Researcher: The target is a DUF2325 domain-containing protein from Nitrospinota: MSVAIIGGLDRLKRSYERECRNRGFDARVFSQRIPNMARRMDGVNRILIFTGTVAHPMVTEAVRVAKENNIPVDRCHSSSISALKRCLSGLI

The starting design is a 93-residue minibinder: SSEVEEKIKSKNLNFLDVASGLVSYFYEKEEGERYLKDYGLTKEEALEFVKENWRPERKKELYDRYSNEDEEEDDEDKEKFRKAFERLEREIQ

Folding the sequences together gives this model.
Amino acid sequence: MSVAIIGGLDRLKRSYERECRNRGFDARVFSQRIPNMARRMDGVNRILIFTGTVAHPMVTEAVRVAKENNIPVDRCHSSSISALKRCLSGLI
Amino acid sequence: SSEVEEKIKSKNLNFLDVASGLVSYFYEKEEGERYLKDYGLTKEEALEFVKENWRPERKKELYDRYSNEDEEEDDEDKEKFRKAFERLEREIQ
């Protein structure tokens, strides 16, 4: 199962990946803006948005991808590692 | 620099995006190379652009992106990012 993580702190990207992996998820972390992020989201099963630490255009693009592909979107206000752990527990 | 600036503008990127891509390059070369390729920039083009546009207010914006701490953050990762940021500063002097 793969999860796209949208936003968060770039410095914590590897920590986000490790926490997801520990719970059986393959993470794709988009903590920095990239052109055409949607192309990088092929085959993603879930989307998690860090609403407190995300650029608005990334949210717009992620929501569009989710609607077009019927992908569940979960929102997590805080982007701390502890907050991610709580949000991931709610996904399984 | 005009050609580089137009590339950046055409992709709706800004100083912070390019500078962050370089920090990623110094943190983990393969990942940074992917960001710069997506931006249409060589490492050298990105360095030149950041150097030409390096100012106290822009340095502060970049620093703020990397200044947050997390109690559960791996100390090795934290140190590696600090060194990457310091490396960027040395390269643009």
């Amino acid at each position: 199962m793969s999860v796209a993580i949208i936003g968060g702190l770039d410095r914590l990207k590897r920590s986000y990946e490790r926490e997801c992996r520990n719970r059986g998820f393959d993470a794709r972390v988009f903590s920095q803006r990239i052109p055409n992020m949607a192309r990088r989201m092929d085959g993603v099963n879930r989307i998690l948005i860090f609403t407190g630490t995300v650029a608005h255009p990334m949210v717009t693009e992620a929501v569009r991808v989710a609607k077009e592909n019927n992908i569940p979107v979960d929102r997590c206000h805080s982007s701390s590692i502890s907050a991610l752990k709580r949000c991931l527990s709610g996904l399984i | 620099s005009s050609e580089v600036e137009e590339k950046i503008k055409s992709k709706n990127l800004n100083f912070l995006d390019v500078a962050s891509g370089l920090v990623s390059y110094f943190y983990e070369k393969e990942e940074g190379e992917r960001y710069l390729k997506d931006y249409g920039l060589t490492k050298e083009e990105a360095l030149e652009f950041v150097k030409e546009n390096w100012r106290p207010e822009r340095k502060k914006e970049l620093y703020d992106r990397y200044s947050n701490e997390d109690e559960e953050e791996d100390d090795e990762d934290k140190e590696k990012f600090r060194k990457a940021f310091e490396r960027l500063e040395r390269e643009i002097q």

How does it sit?

Modeller: All structures and binding changes here are computed, not measured. The binder's helices 2 and 3 lie against the target's Q32–P35 loop and reach K13 and R14. Helix 5 meets target D10, R11 and S31, and the acidic loop after it extends to target I81, S82 and K85.

Researcher: The opening round pairs S20F in helix 2 with E69W in the acidic loop. S20 grazes target Q32, and E69 grazes target R11. How is the favourability of binding affected?

Modeller: It is predicted to drop sharply, and no reliable pose emerges. Bulky rings may not fit, but neither substitution can be blamed individually.

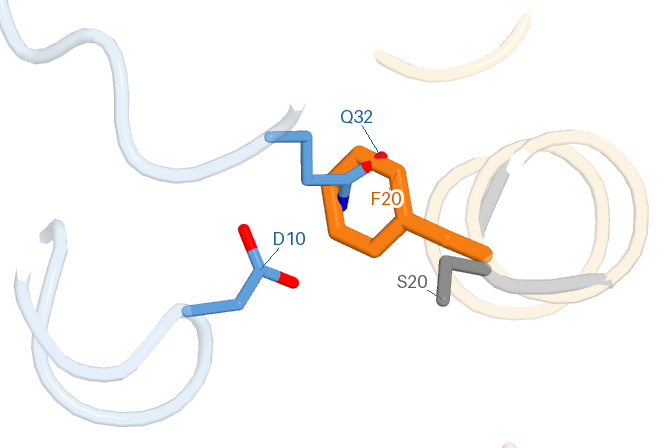
S20F laid onto the earlier pose near target D10 and Q32, with the old side chain gray, the new one orange and target residues blue. Only one of the repeated predictions is pictured each time, with dashes for its possible hydrogen bonds; the description keeps to bonds found in a majority of the models.

Researcher: Next come the loop substitutions N12D and E69Q. N12 makes a backbone hydrogen bond to target R33, while E69 only brushes target R11. Does this variant bind more or less avidly?

Modeller: Less avidly, by prediction. Its placement is uncertain, so contacts offer no explanation. The starting design remains the reference, our best so far.

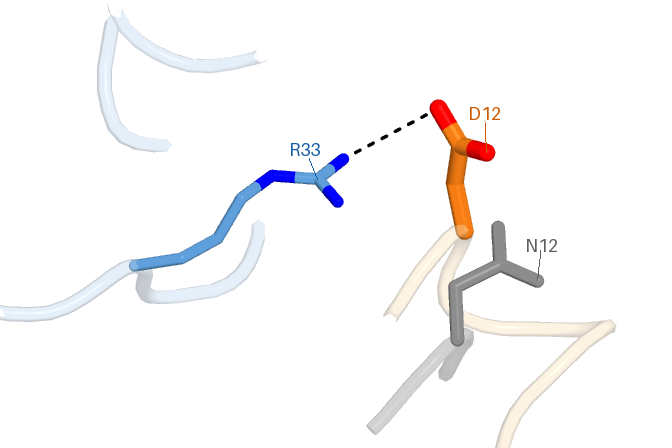
N12D beside target R33.

Researcher: S24 in helix 2 hydrogen-bonds to target Q32. Following S24R, how does the binder compare with the reference?

Modeller: It is predicted to bind better and becomes the reference. R24 forms a salt bridge with target D10, hydrogen-bonds to its backbone and rests against K13. Reaching that acidic side chain plausibly helps.

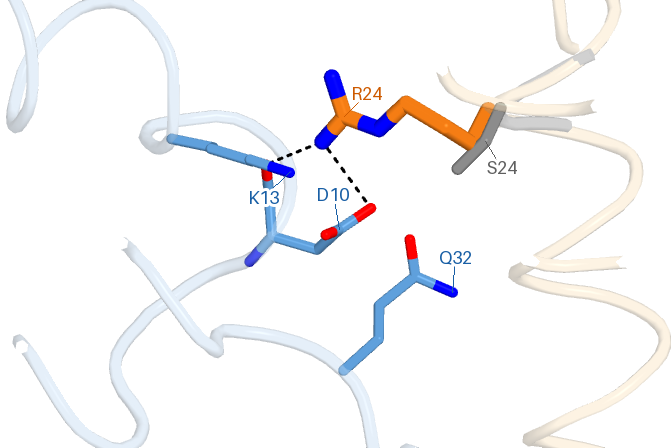
S24R with target D10, K13 and Q32.

Researcher: S20 now leans on target Q32 and makes a backbone hydrogen bond with it. Does S20P strengthen the hold?

Modeller: No, predicted binding weakens. P20 hardly reaches Q32, and binder R65 loses its bond to target S31. Proline lacks a backbone NH and may distort helix 2.

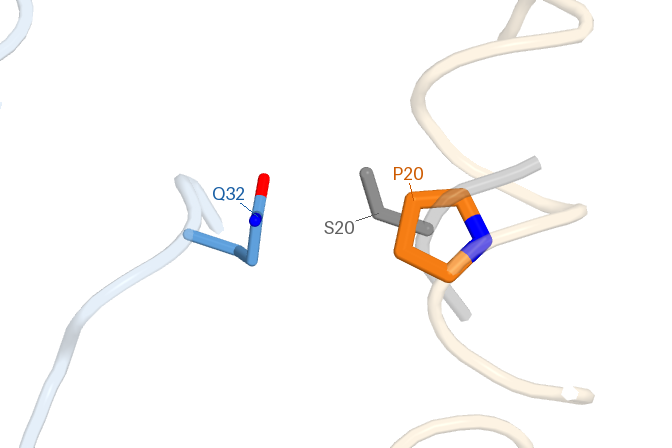
S20P near target Q32.

Researcher: Its neighbour G21 has only glancing contact with target Q32. Would I regret ordering G21Y?

Modeller: No, it improves predicted binding and is carried forward. Y21 lies against Q32 and hydrogen-bonds to the target's R33 backbone. The ring probably fills space that glycine left empty.

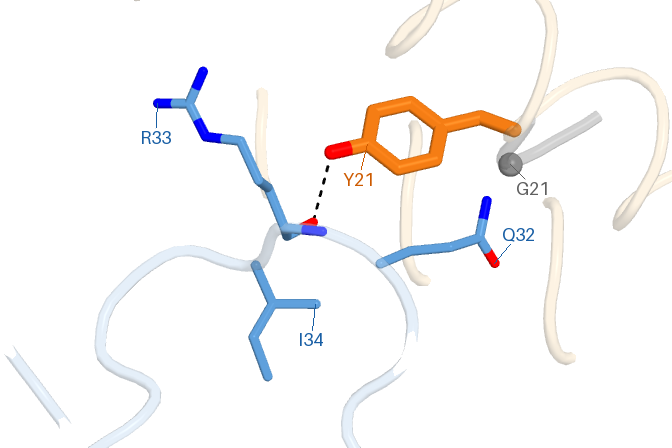
G21Y with target Q32, R33 and I34.

Researcher: In the acidic loop, E72 rests on target I81, hydrogen-bonds to S82 and forms a salt bridge with K85. What does E72Y do to the favourability of binding?

Modeller: It falls steeply in the prediction, with no dependable pose. Tyrosine removes the charge that pairs with K85, and its bulk may add to the cost.

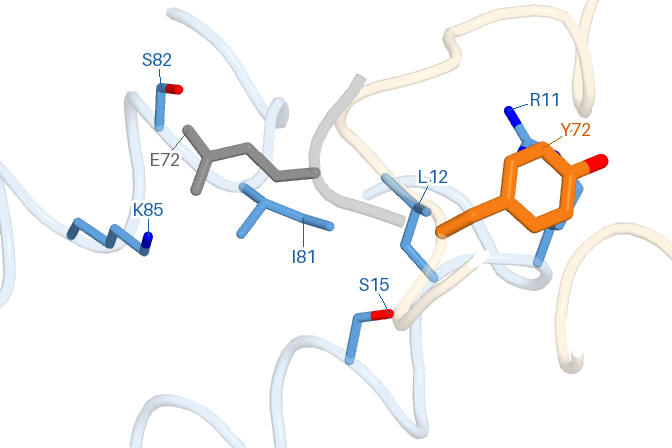
E72Y laid onto the earlier pose among target R11, L12, S15, I81, S82 and K85.

Researcher: This round combines R65V and Y66L in helix 5. R65 skims target L9, while Y66 hydrogen-bonds to target D10 and, through the backbone, R11. More avid or less?

Modeller: Far less, according to the model, which cannot place the binder with confidence. Both side chains lose their hydrogen-bonding groups beside a polar surface, though their effects cannot be separated.

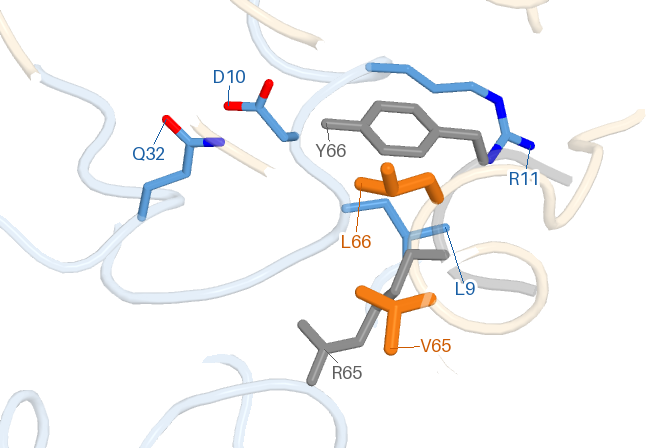
Y66L and R65V with target L9, D10, R11 and Q32.

Researcher: Now R24T with E28Q, just past helix 2. R24 bonds to target D10 but sits near the like-charged R14, with which E28 forms a salt bridge. How does the pair compare with the reference?

Modeller: It is predicted to bind better, and both substitutions stay. T24 hydrogen-bonds to target Q32, while Q28 and binder Y27 hydrogen-bond to target R14. Relieving repulsion near R14 may outweigh the lost salt bridges, but neither substitution earns the credit alone.

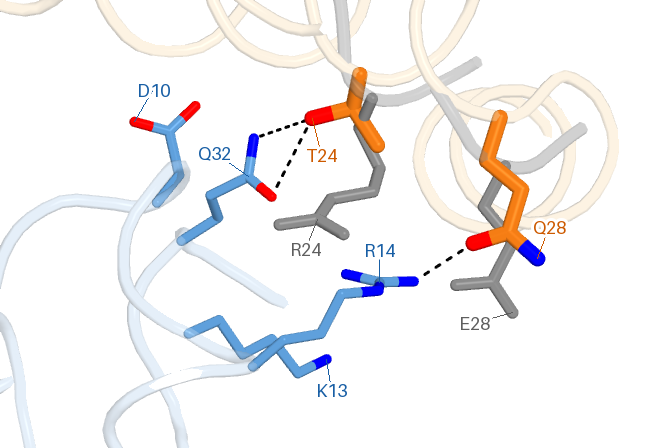
R24T and E28Q with target D10, K13, R14 and Q32.

Researcher: Loop residue E73 lies against target R11 and L12, with a salt bridge to R11. Does E73D tighten the hold?

Modeller: No, computed binding gets weaker. D73 keeps the salt bridge but loses the packing, suggesting that glutamate's extra methylene matters.

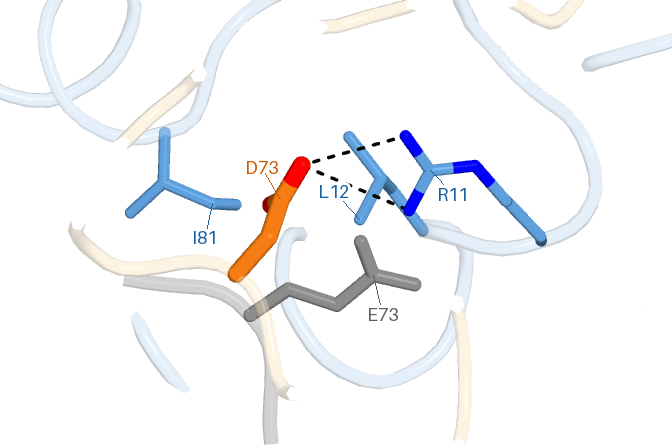
E73D with target R11, L12 and I81.

Researcher: Take E72D and E73D together. E72 contacts target I81, S82 and K85, though near the like-charged E19, and E73 covers target R11 and L12. Is that an order I'd regret?

Modeller: Probably, as predicted binding is much worse. D73 again keeps just its salt bridge, and D72 merely brushes S82. Since E73D alone costs less, shortening residue 72 seems to add harm.

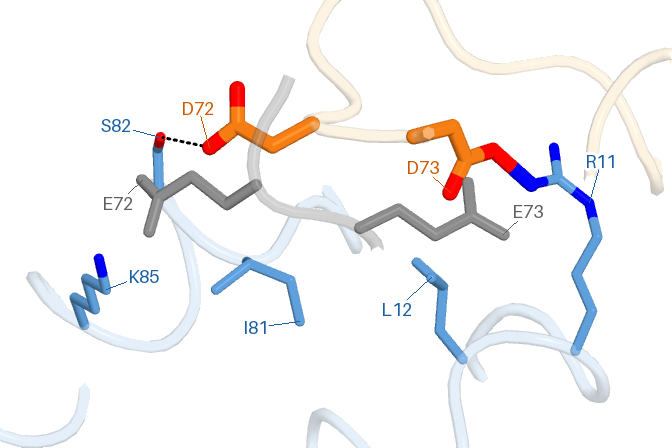
E72D and E73D with target R11, L12, I81, S82 and K85.

Researcher: E72Q keeps the length of the side chain that meets target I81, S82 and K85. How does the favourability of binding respond?

Modeller: It is expected to go down. Q72 hydrogen-bonds to S82 and K85 but gives up the salt bridge and packing. Taken with tyrosine and aspartate, this suggests the position needs both charge and reach.

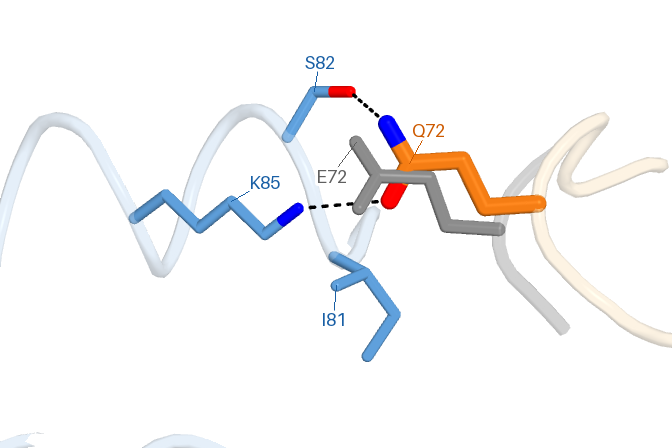
E72Q with target I81, S82 and K85.

Researcher: Y21 sits against target Q32 and bonds to the R33 backbone. Is Y21L more or less avid than the reference?

Modeller: Much less, in the prediction, and no trustworthy pose is found. Leucine has neither the flat ring nor the hydroxyl, so hydrophobic bulk alone seems insufficient.

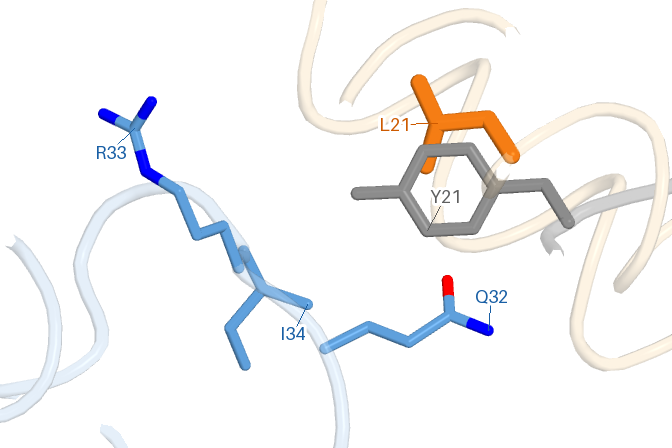
Y21L with target Q32, R33 and I34.

Researcher: Y66 hydrogen-bonds to target D10 and presses against D10 and R11. Following Y66H, how does the binder compare?

Modeller: It is predicted to bind better and becomes the reference. H66 makes a backbone hydrogen bond to R11, binder Y35 takes over at D10, and binder Y27 settles against R11. A smaller polar ring may allow this rearrangement.

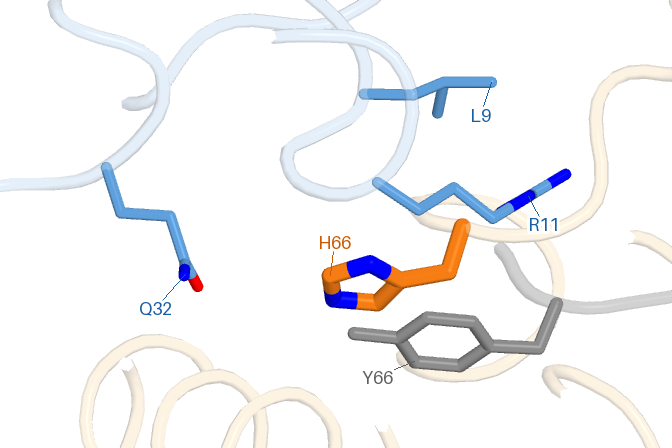
Y66H, with the old binder laid onto the new pose, near target L9, R11 and Q32.

Researcher: S20 is again only just in contact with target Q32. Does S20Q strengthen the hold?

Modeller: No, modelled binding weakens. Q20 gets no better purchase on Q32, and binder R65 loses its bonds to the target's G8 and S31 backbone. Larger residues here may disturb the surrounding fit.

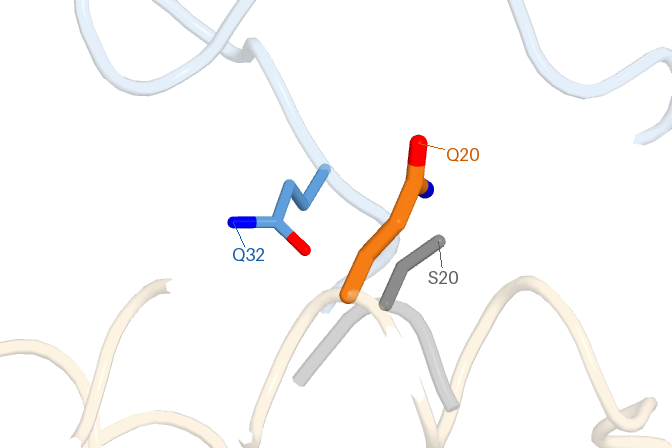
S20Q near target Q32.

Researcher: Consider D17R in helix 2 with E31K in helix 3. D17 rests on target R33 and forms a salt bridge with it, while E31 skirts target K13 and R14. Would I regret that order?

Modeller: Probably, since predicted binding is far worse. The pose changes, with R17 against target I92 and K31 grazing target D74, R75 and C87. The original basic surface likely repels the added positive charge, though the substitutions are not isolated.

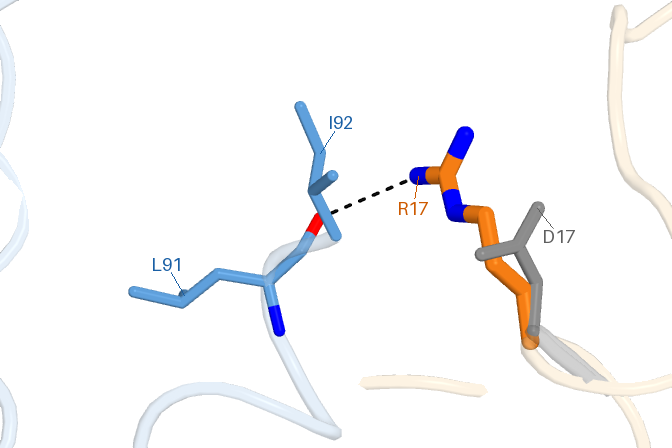
D17R, with the old binder laid onto the new pose, near target L91 and I92.

Researcher: Binder F81 in helix 6 lies against target R11. How does F81R affect the favourability of binding?

Modeller: It is predicted to fall a long way. R81 puts positive charge beside R11, and binder R65 loses contact with target G8, S31 and T53. Repulsion probably replaces a favourable ring–arginine contact.

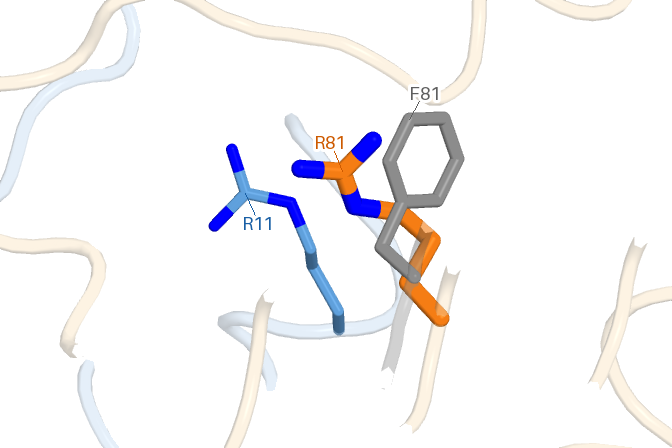
F81R beside target R11.

Researcher: Which design is best overall?

Modeller: The one carrying G21Y, S24T, E28Q and Y66H, predicted to bind far better than the start, with a confidently modelled interface: SSEVEEKIKSKNLNFLDVASYLVTYFYQKEEGERYLKDYGLTKEEALEFVKENWRPERKKELYDRHSNEDEEEDDEDKEKFRKAFERLEREIQ

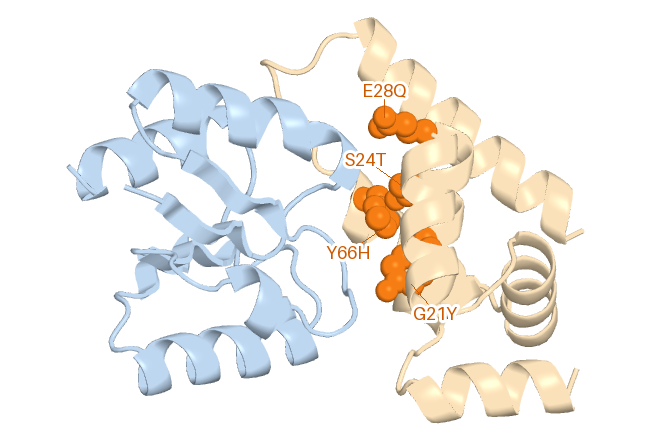
The final complex, with the target pale blue, the binder pale orange and side chains that differ from the start as orange spheres.

Researcher: What does this target want from a binder?

Modeller: Along the target's Q32–P35 loop, the predictions favor aromatic rings that also hydrogen-bond, above all binder Y21. Binder Y35 and Y39 share that surface, and R65 bonds to nearby target backbone, though none is varied alone. Around target R11, they favor phenylalanine at binder position 81 and histidine at 66. Glutamate is preferred at both 72 and 73, reaching target K85 and R11 while packing on I81 and L12. Small, polar serine suits 20, and threonine at 24 does well paired with glutamine at 28.

They disfavor added positive charge facing target R11 or R33, shortening either glutamate, neutralising E72, leucine at 21, and proline or larger side chains at 20.